Biochemist: The target is an antitoxin Xre/MbcA/ParS-like toxin-binding domain-containing protein from Micrococcales, or possibly one domain of it: MSMDAAIEAHARTTRLDDHEVARRLVNHLGATAVAVLAGSKDAKAPYRWMKATTPTASASERLRAAHRVWQMLADGENERTARAWFVGSNPVLGEQSPLLVLREGRCDEVLKAATAFLDGTWSA

The starting design is a 64-residue minibinder: DDDDDDDDDDKESVARIFKKLFKEIKKQIKASEEEAGDGAFEEKLEKRALKNLKRQFEEFLSKL

Co-folded model of the target and the binder:
Amino acid sequence: MSMDAAIEAHARTTRLDDHEVARRLVNHLGATAVAVLAGSKDAKAPYRWMKATTPTASASERLRAAHRVWQMLADGENERTARAWFVGSNPVLGEQSPLLVLREGRCDEVLKAATAFLDGTWSA
Amino acid sequence: DDDDDDDDDDKESVARIFKKLFKEIKKQIKASEEEAGDGAFEEKLEKRALKNLKRQFEEFLSKL
């Protein structure tokens, strides 16, 4: 996949408000996963974010990073594989799950890992 | 810095939401298995990912 897909995913995420980002992520990953990656202790928080509640700045950063990654992965892989990527161990992340790394706020590292996965630089 | 009285509540709340997450991922894998058209490869990948996430969560909790 080309650099254009990553640029387009970034642009699309930047234009969306927090409510729409949350809605899309919940549809893709489920509300509980979205709450976890956003740093929340409350599995119902994403439902509130979808409607009217604005997430904190740190939660918004995590949500937007996850959405950008999802857009990149779904273009290059099927949706089941994209979900498994968020959950599974990642060698670029020191064998940590991208979901947990996002929860820690290390959003740039997860974006770099997704780019590396799509480039196939570690698949040979 | 954030190890005041809230730490025990935070750990319990984190454990609770992760247990819920594991149950939901397991349901997603079962639902996909029932829908036909998905290959055994994707199911195997999803199950391996869930197992790895559970292991990493246990390690995360042990460090708190």
């Amino acid at each position: 996949m080309s650099m254009d897909a990553a640029i387009e995913a970034h642009a699309r995420t930047t234009r969306l408000d927090d409510h729409e980002v949350a809605r899309r992520l919940v549809n893709h990953l489920g509300a509980t996963a979205v709450a976890v990656l956003a740093g929340s202790k409350d599995a119902k928080a994403p439902y509130r974010w979808m409607k009217a509640t604005t997430p904190t700045a740190s939660a918004s950063e995590r949500l937007r990073a996850a959405h950008r990654v999802w857009q990149m992965l779904a273009d290059g892989e099927n949706e089941r594989t994209a979900r498994a990527w968020f959950v599974g161990s990642n060698p670029v992340l020191g064998e940590q799950s991208p979901l947990l790394v996002l929860r820690e706020g290390r959003c740039d590292e997860v974006l770099k890992a997704a780019t590396a996965f799509l480039d196939g630089t570690w698949s040979a | 810095d954030d190890d005041d009285d809230d730490d025990d509540d935070d750990k319990e709340s984190v454990a609770r939401i992760f247990k819920k997450l594991f149950k939901e991922i397991k349901k997603q894998i079962k639902a996909s298995e029932e829908e036909a058209g998905d290959g055994a490869f994707e199911e195997k990948l999803e199950k391996r990912a869930l197992k790895n996430l559970k292991r990493q969560f246990e390690e995360f909790l042990s460090k708190l």

How does it sit on the target?

Structural biologist: It uses two helices. The first lays I17, F18 and L21 across target V36 and its surroundings, while binder D10 pairs with target K41. Along the second, E46 forms a salt bridge with target R80, A49 and L53 rest against target V87, and Q56 reaches the target loop around S97. All the structures and outcomes we discuss are computed, and none is measured.

Biochemist: The first trial is E46->Y + F60->L. E46 has that bridge to target R80, while F60 has no steady contact. Is this an improvement over the start?

Structural biologist: Yes, a predicted improvement, and it becomes the working design. Y46 lies against target A84 and V87 and hydrogen-bonds to the A84 backbone. Binder E35 and E42 now pair with target R80, though a few contacts elsewhere go. Tyrosine probably adds nonpolar packing while other acids satisfy the arginine, but this trial cannot separate the two mutations.

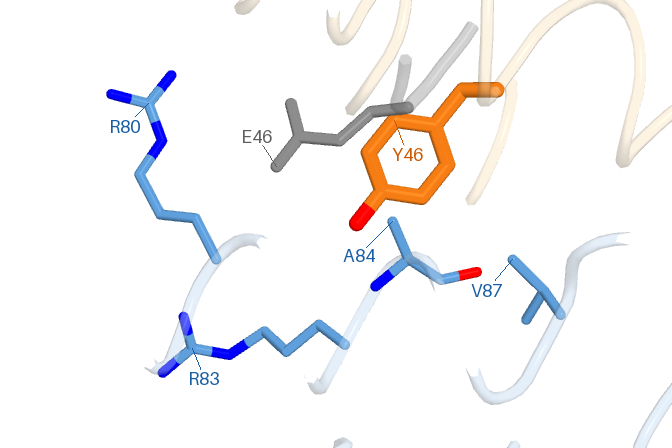
E46->Y near target R80, A84 and V87, with the old side chain gray, the new one orange and target residues blue. Only one of the repeated predictions is pictured each time, with dashes for its possible hydrogen bonds; the text follows the consensus of the predictions, so the two can differ.

Biochemist: Next is Q56->N + L60->F. Q56 touches target Q96 and L100 and hydrogen-bonds to the S97 backbone; L60 grazes target R103. Improvement or regression?

Structural biologist: A predicted regression. N56 keeps the hydrogen bond but loses target Q96, F60 finds no steady partner, and Y46 loses its hydrogen bond and its contact with target V87. The shorter amide may lack reach, though either mutation could be responsible.

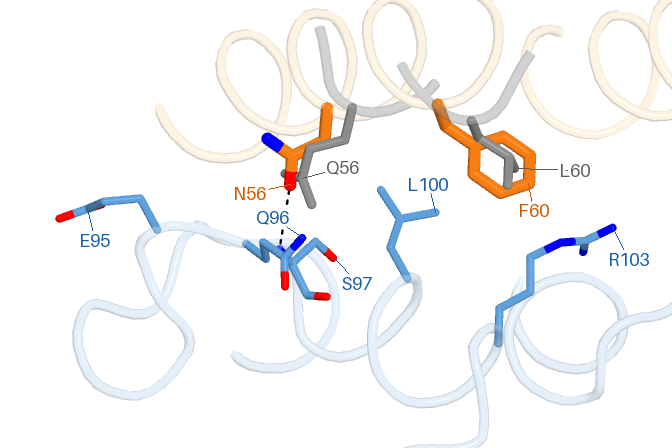
Q56->N + L60->F with target Q96, S97, L100 and R103.

Biochemist: Y46->F + Q56->I changes the tyrosine on target A84 and V87 and the glutamine at target S97. Is binding increased, decreased or unchanged?

Structural biologist: Sharply decreased in the prediction, with no reliable placement of the binder. Both mutations remove side-chain hydrogen-bonding groups, which might matter, but there are no contacts to check that against.

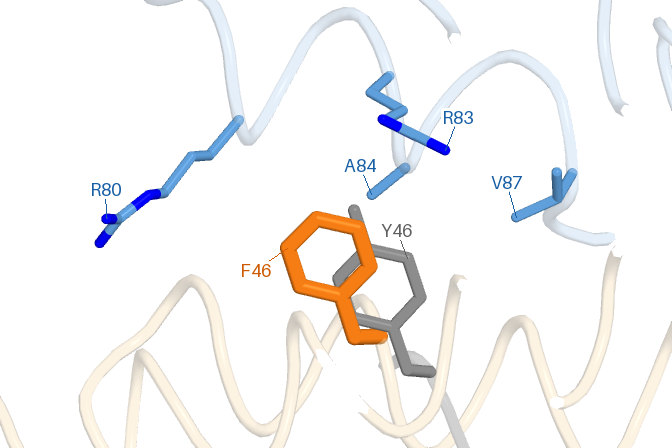
Y46->F beside target A84 and V87.

Biochemist: Suppose I'm deciding whether to order Y46->W + L53->K. Y46 covers target A84 and V87, and L53 touches target V87, S97 and L100. Does it bind better or worse?

Structural biologist: Much worse, by prediction, and again the binding arrangement is uncertain. Lysine would bring a charge onto a largely nonpolar patch, and tryptophan may be too bulky, but both explanations are inferences.

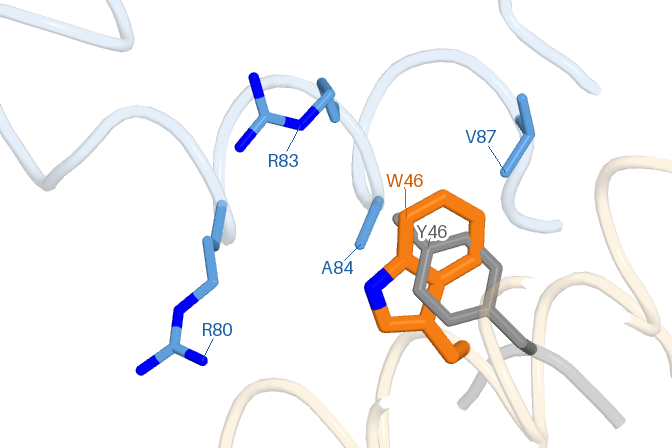
Y46->W beside target A84 and V87.

Biochemist: In D1->S + I17->L, D1 has no lasting contact, and I17 meets target A35, V36 and A43. Does that make a better or a worse binder?

Structural biologist: A better one, as modelled, and both mutations carry forward. L17 keeps those partners and adds target K41, although binder I25 leaves target V87. S1 makes no steady contact. Leucine may fit better and generally favors helices, but its effect is not isolated.

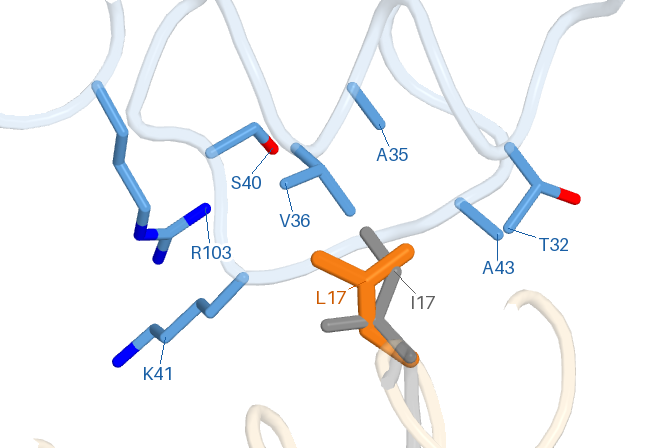
I17->L among target A35, V36, K41 and A43.

Biochemist: Then comes L53->F alone. In this working design, L53 rests on target L100. Is it an improvement?

Structural biologist: No, a large predicted step backward. F53 still meets target L100, and binder I25 and A49 even gain contacts, so the contacts don't explain it. Perhaps a rigid ring fits this spot less well than leucine.

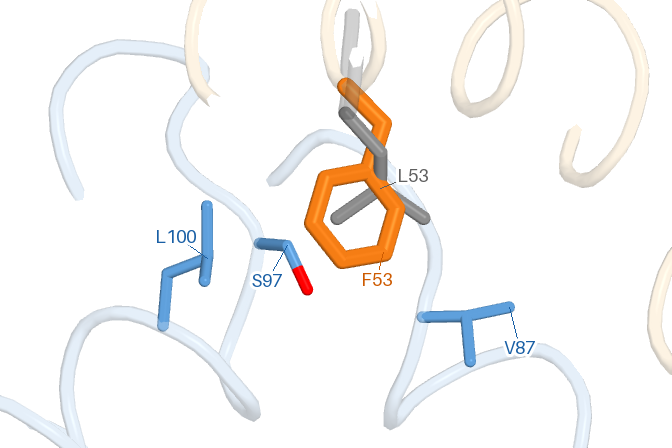
L53->F near target V87, S97 and L100.

Biochemist: D10->Q + L53->F replaces the aspartate paired with target K41 and the leucine on target L100. Improvement or regression?

Structural biologist: A large computed regression. Neutral Q10 loses the salt bridge and only brushes target K41. F53 touches target V87, S97, L99 and L100, so a wider reach need not mean a better fit. Since L53->F does so poorly alone, the cost of losing the bridge is unclear.

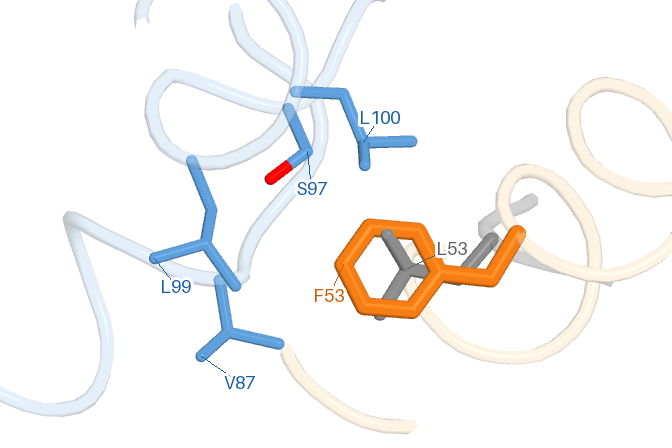
L53->F among target V87, S97, L99 and L100.

Biochemist: How would you classify binding with Y46->E + L53->F? Y46 lies on target A84 and V87, and L53 on target L100.

Structural biologist: Predicted binding is greatly decreased. F53 stays on target L100. E46 gives up the nonpolar patch to pair with target R80, while binder E35 and E42 lose their bridges to it. The acids may be competing for one arginine, though F53 alone could account for the drop.

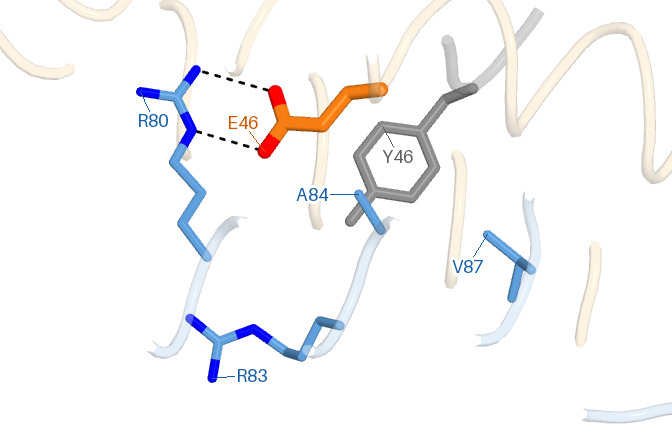
Y46->E near target R80, A84 and V87.

Biochemist: Would Y46->E + S62->G be worth ordering? It removes the same tyrosine from target A84 and V87, along with a serine that has no steady contact.

Structural biologist: No, binding is expected to drop. E46 again bridges to target R80, and binder E35 loses its bridge; G62 has no stable partner. Losing the tyrosine's packing is a plausible cause, but glycine could also loosen the binder's second helix.

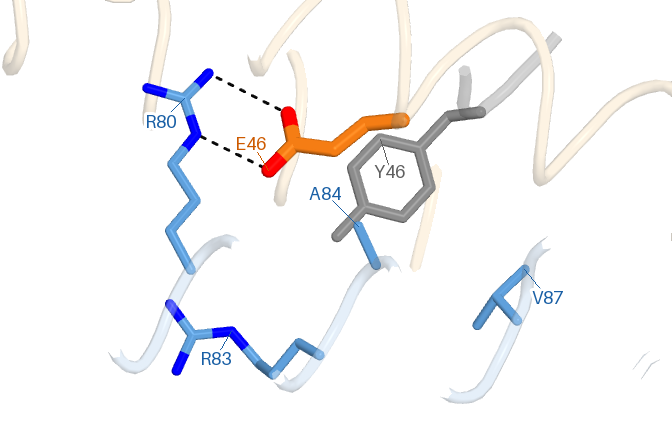
Y46->E with target R80, R83, A84 and V87.

Biochemist: Take L45->V + Q56->V. L45 just brushes target A84, and Q56 lies against target Q96 and L100. A better or a worse binder?

Structural biologist: A far worse one in the prediction. V45 settles against target A84, but V56 keeps only target L100, and binder F18 loses target V36. Valine lacks glutamine's reach and polar tip, and two beta-branched residues may also destabilize the helix.

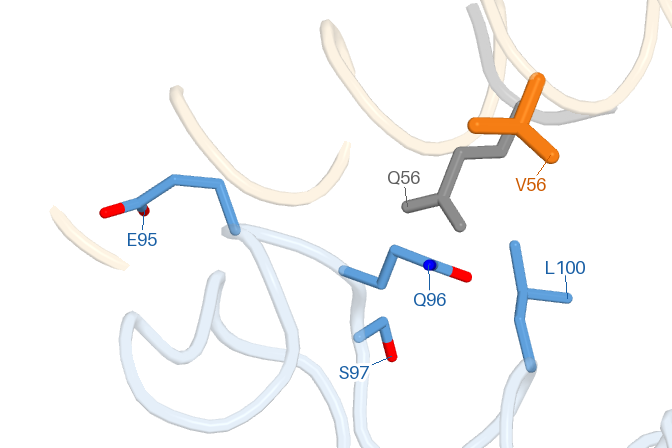
Q56->V beside target Q96, S97 and L100.

Biochemist: L45->M + L60->W changes two leucines that only skim the target, at A84 and R103 respectively. Does it improve on the working design?

Structural biologist: No, it's a predicted step backward. M45 still hardly reaches target A84, and W60 has no steady contact. Neither seems to add useful packing, and I can't apportion the loss between them.

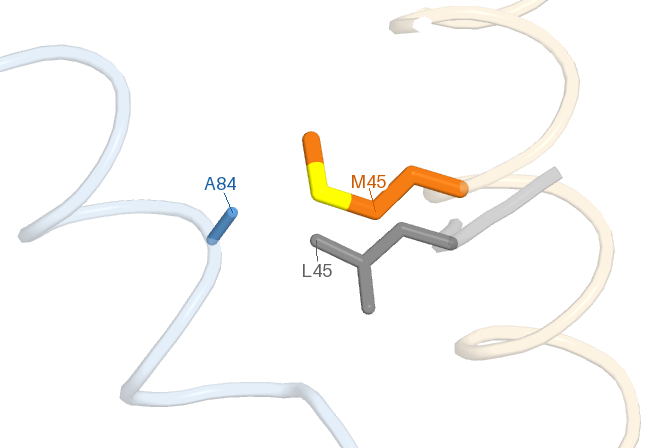
L45->M beside target A84.

Biochemist: With S13->T + E42->A, S13 starts out grazing target K41, and E42 is paired with target R80. Improvement or regression?

Structural biologist: A large regression, as computed. T13 sits more fully against target K41, but A42 cannot form the salt bridge, and binder L17 loses target A35. The missing charge pair is a likely contributor, though threonine might also disturb the first helix.

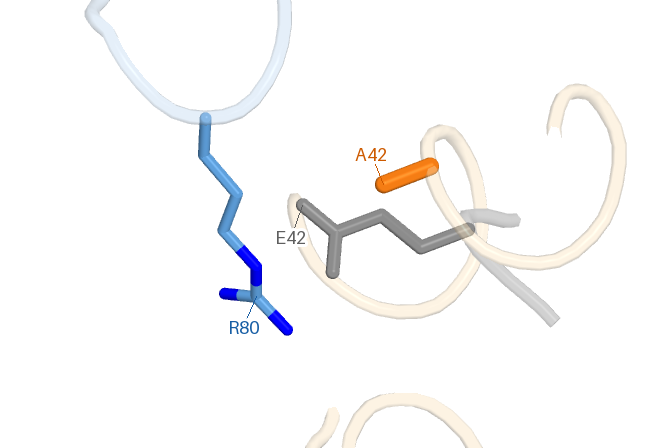
E42->A beside target R80.

Biochemist: E24->D shortens a side chain that rests on target T32 and hydrogen-bonds to it. Is binding increased, decreased or unchanged?

Structural biologist: About unchanged in the prediction, so the working design keeps E24. D24 retains the hydrogen bond without the packing, which suggests that the extra methylene contributes little.

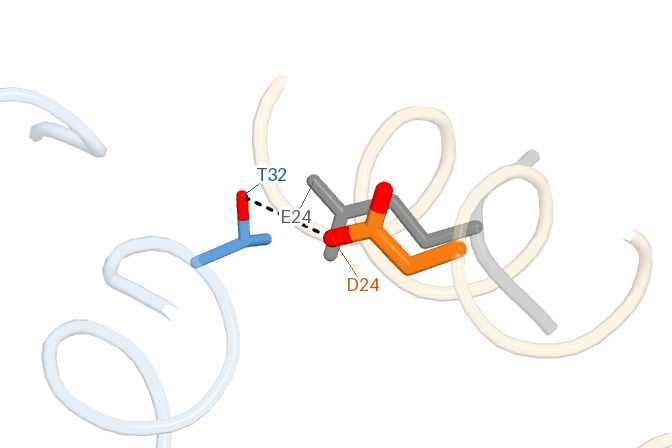
E24->D beside target T32.

Biochemist: If I ordered L60->S, replacing the leucine that grazes target R103, should I expect better or worse binding?

Structural biologist: Worse; predicted binding drops. S60 has no steady contact, but losing so faint a touch hardly explains the result. Leucine may help support the binder's own helices in a way that a small polar residue cannot.

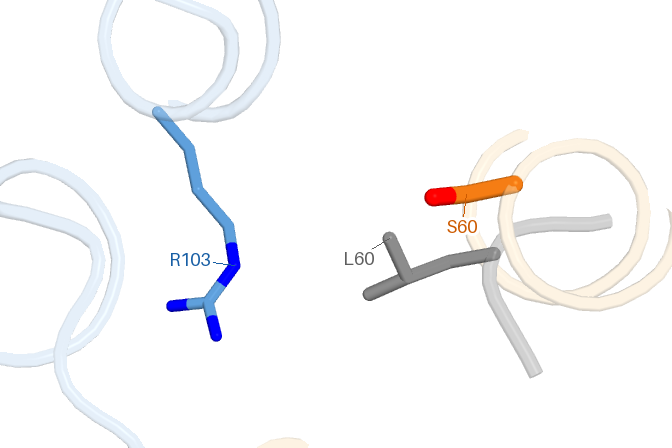
L60->S near target R103.

Biochemist: A49->S adds a hydroxyl to the alanine sitting on target V87. Does that give a better or a worse binder?

Structural biologist: A worse one, as modelled. Yet S49 touches target V87 and G88 and hydrogen-bonds to the S89 backbone, while binder R48 gains a salt bridge with target E95. Those gains don't explain a loss. Stripping water from the hydroxyl, or giving up alanine's preference for helices, may outweigh them.

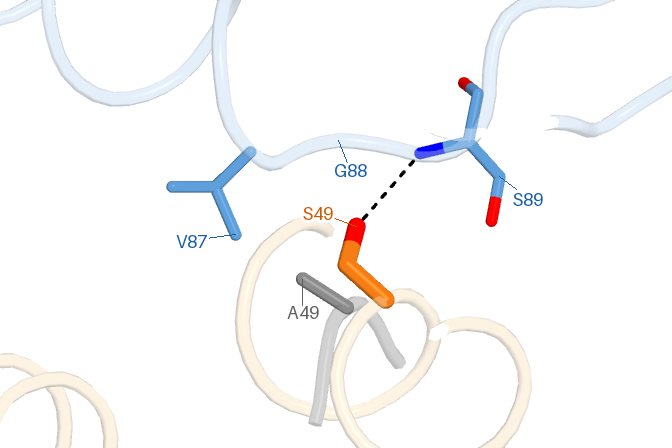
A49->S near target V87, G88 and S89.

Biochemist: What about L60->Q, again at the leucine lightly touching target R103? Is that an improvement?

Structural biologist: No, the prediction is a step backward. Q60 makes only glancing contact with target R103 and E104. Together with the serine result, this suggests that leucine's nonpolar character matters, perhaps within the binder itself.

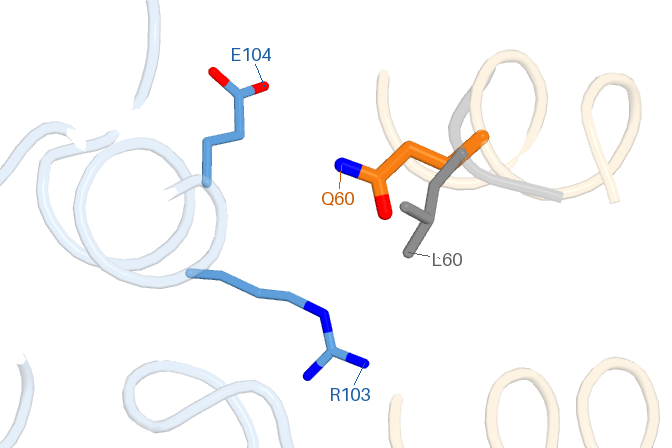
L60->Q near target R103 and E104.

Biochemist: L45->F puts a ring where leucine only skims target A84. Improvement or regression?

Structural biologist: A predicted improvement, and F45 joins the working design. It lies against both target A84 and G88. Those small residues probably leave a shallow surface that a flat ring can cover. Valine and methionine, each tried with another mutation, do not reach that glycine.

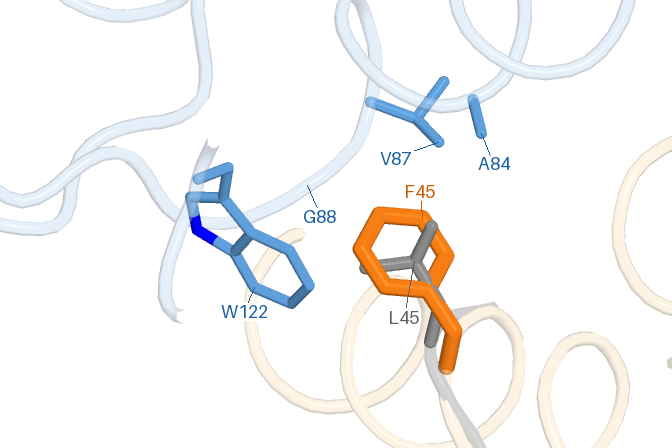
L45->F with target A84, V87, G88 and W122.

Biochemist: With F45 in place, classify Y46->E + L53->F. Y46 contacts target A84 and V87, and L53 contacts target V87 and L100.

Structural biologist: Computed binding is again greatly decreased. E46 pairs with target R80 as binder E35 loses its bridge, and F53 touches target V87, L99 and L100. The ring at 45 apparently cannot make up for this pair of mutations.

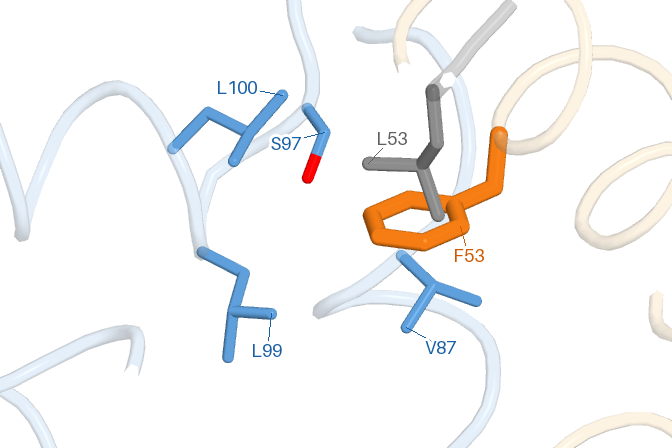
L53->F among target V87, L99 and L100.

Biochemist: Consider ordering S13->A + F18->L. S13 rests on target K41, and F18 spans target V36, L100 and R103. Better or worse?

Structural biologist: Much worse; predicted binding falls steeply. A13 keeps target K41, but L18 holds only target V36. Despite some new contacts elsewhere, binder F45 loses target G88 and binder L53 loses target L100. The ring at 18 may help seat both helices, although the mutation at 13 could share the blame.

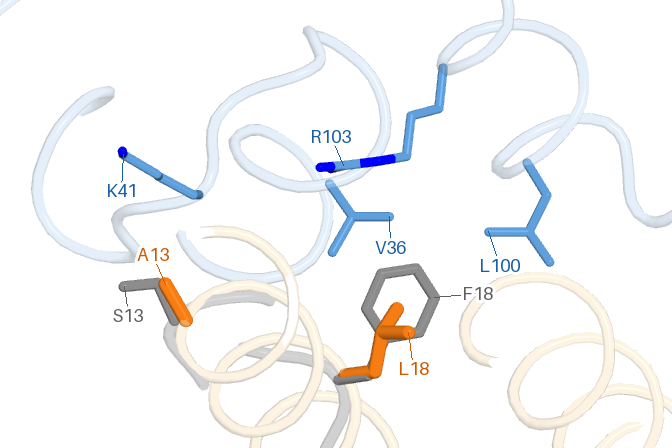
S13->A + F18->L with target V36, K41, L100 and R103.

Biochemist: Which design comes out best overall?

Structural biologist: The one carrying D1->S + I17->L + L45->F + E46->Y + F60->L. It is predicted to bind far better than the start, with a confidently modelled interface. Its sequence is: SDDDDDDDDDKESVARLFKKLFKEIKKQIKASEEEAGDGAFEEKFYKRALKNLKRQFEELLSKL

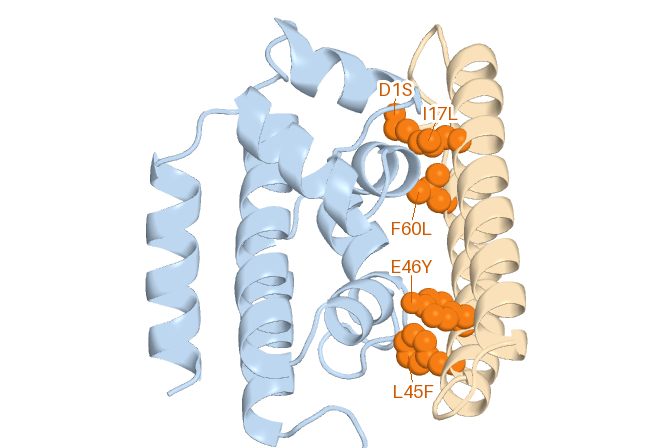
The final complex, with the target pale blue, the binder pale orange and side chains that differ from the start as orange spheres.

Biochemist: So what does this target want from a binder?

Structural biologist: The predictions favor a nonpolar center with side chains of the appropriate size. On the binder's first helix, L17, F18 and L21 cover the target around A33, V36, L99 and L100. On the second, aromatic F45 and Y46 cover target A84, V87 and G88, followed by a small alanine at 49 and leucine at 53. Single mutations support the choices at 45, 49 and 53, and also leucine at 60, despite its faint contact.

Around that center, they favor polar partners: D10 for target K41, E35 and E42 for target R80, either acid at 24 for target T32, and Q56 for the target S97 backbone. Binder N52 also hydrogen-bonds to target S89. Apart from position 24, these rest on paired mutations or on contacts alone, so they are less certain.

They argue against phenylalanine at 53, serine at 49 and serine or glutamine at 60. More tentatively, they disfavor an acid at 46, a charge at 53, shrinking F18, and replacing E42 or Q56. Extra contacts alone do not earn a better prediction; each side chain has to suit its patch of the target.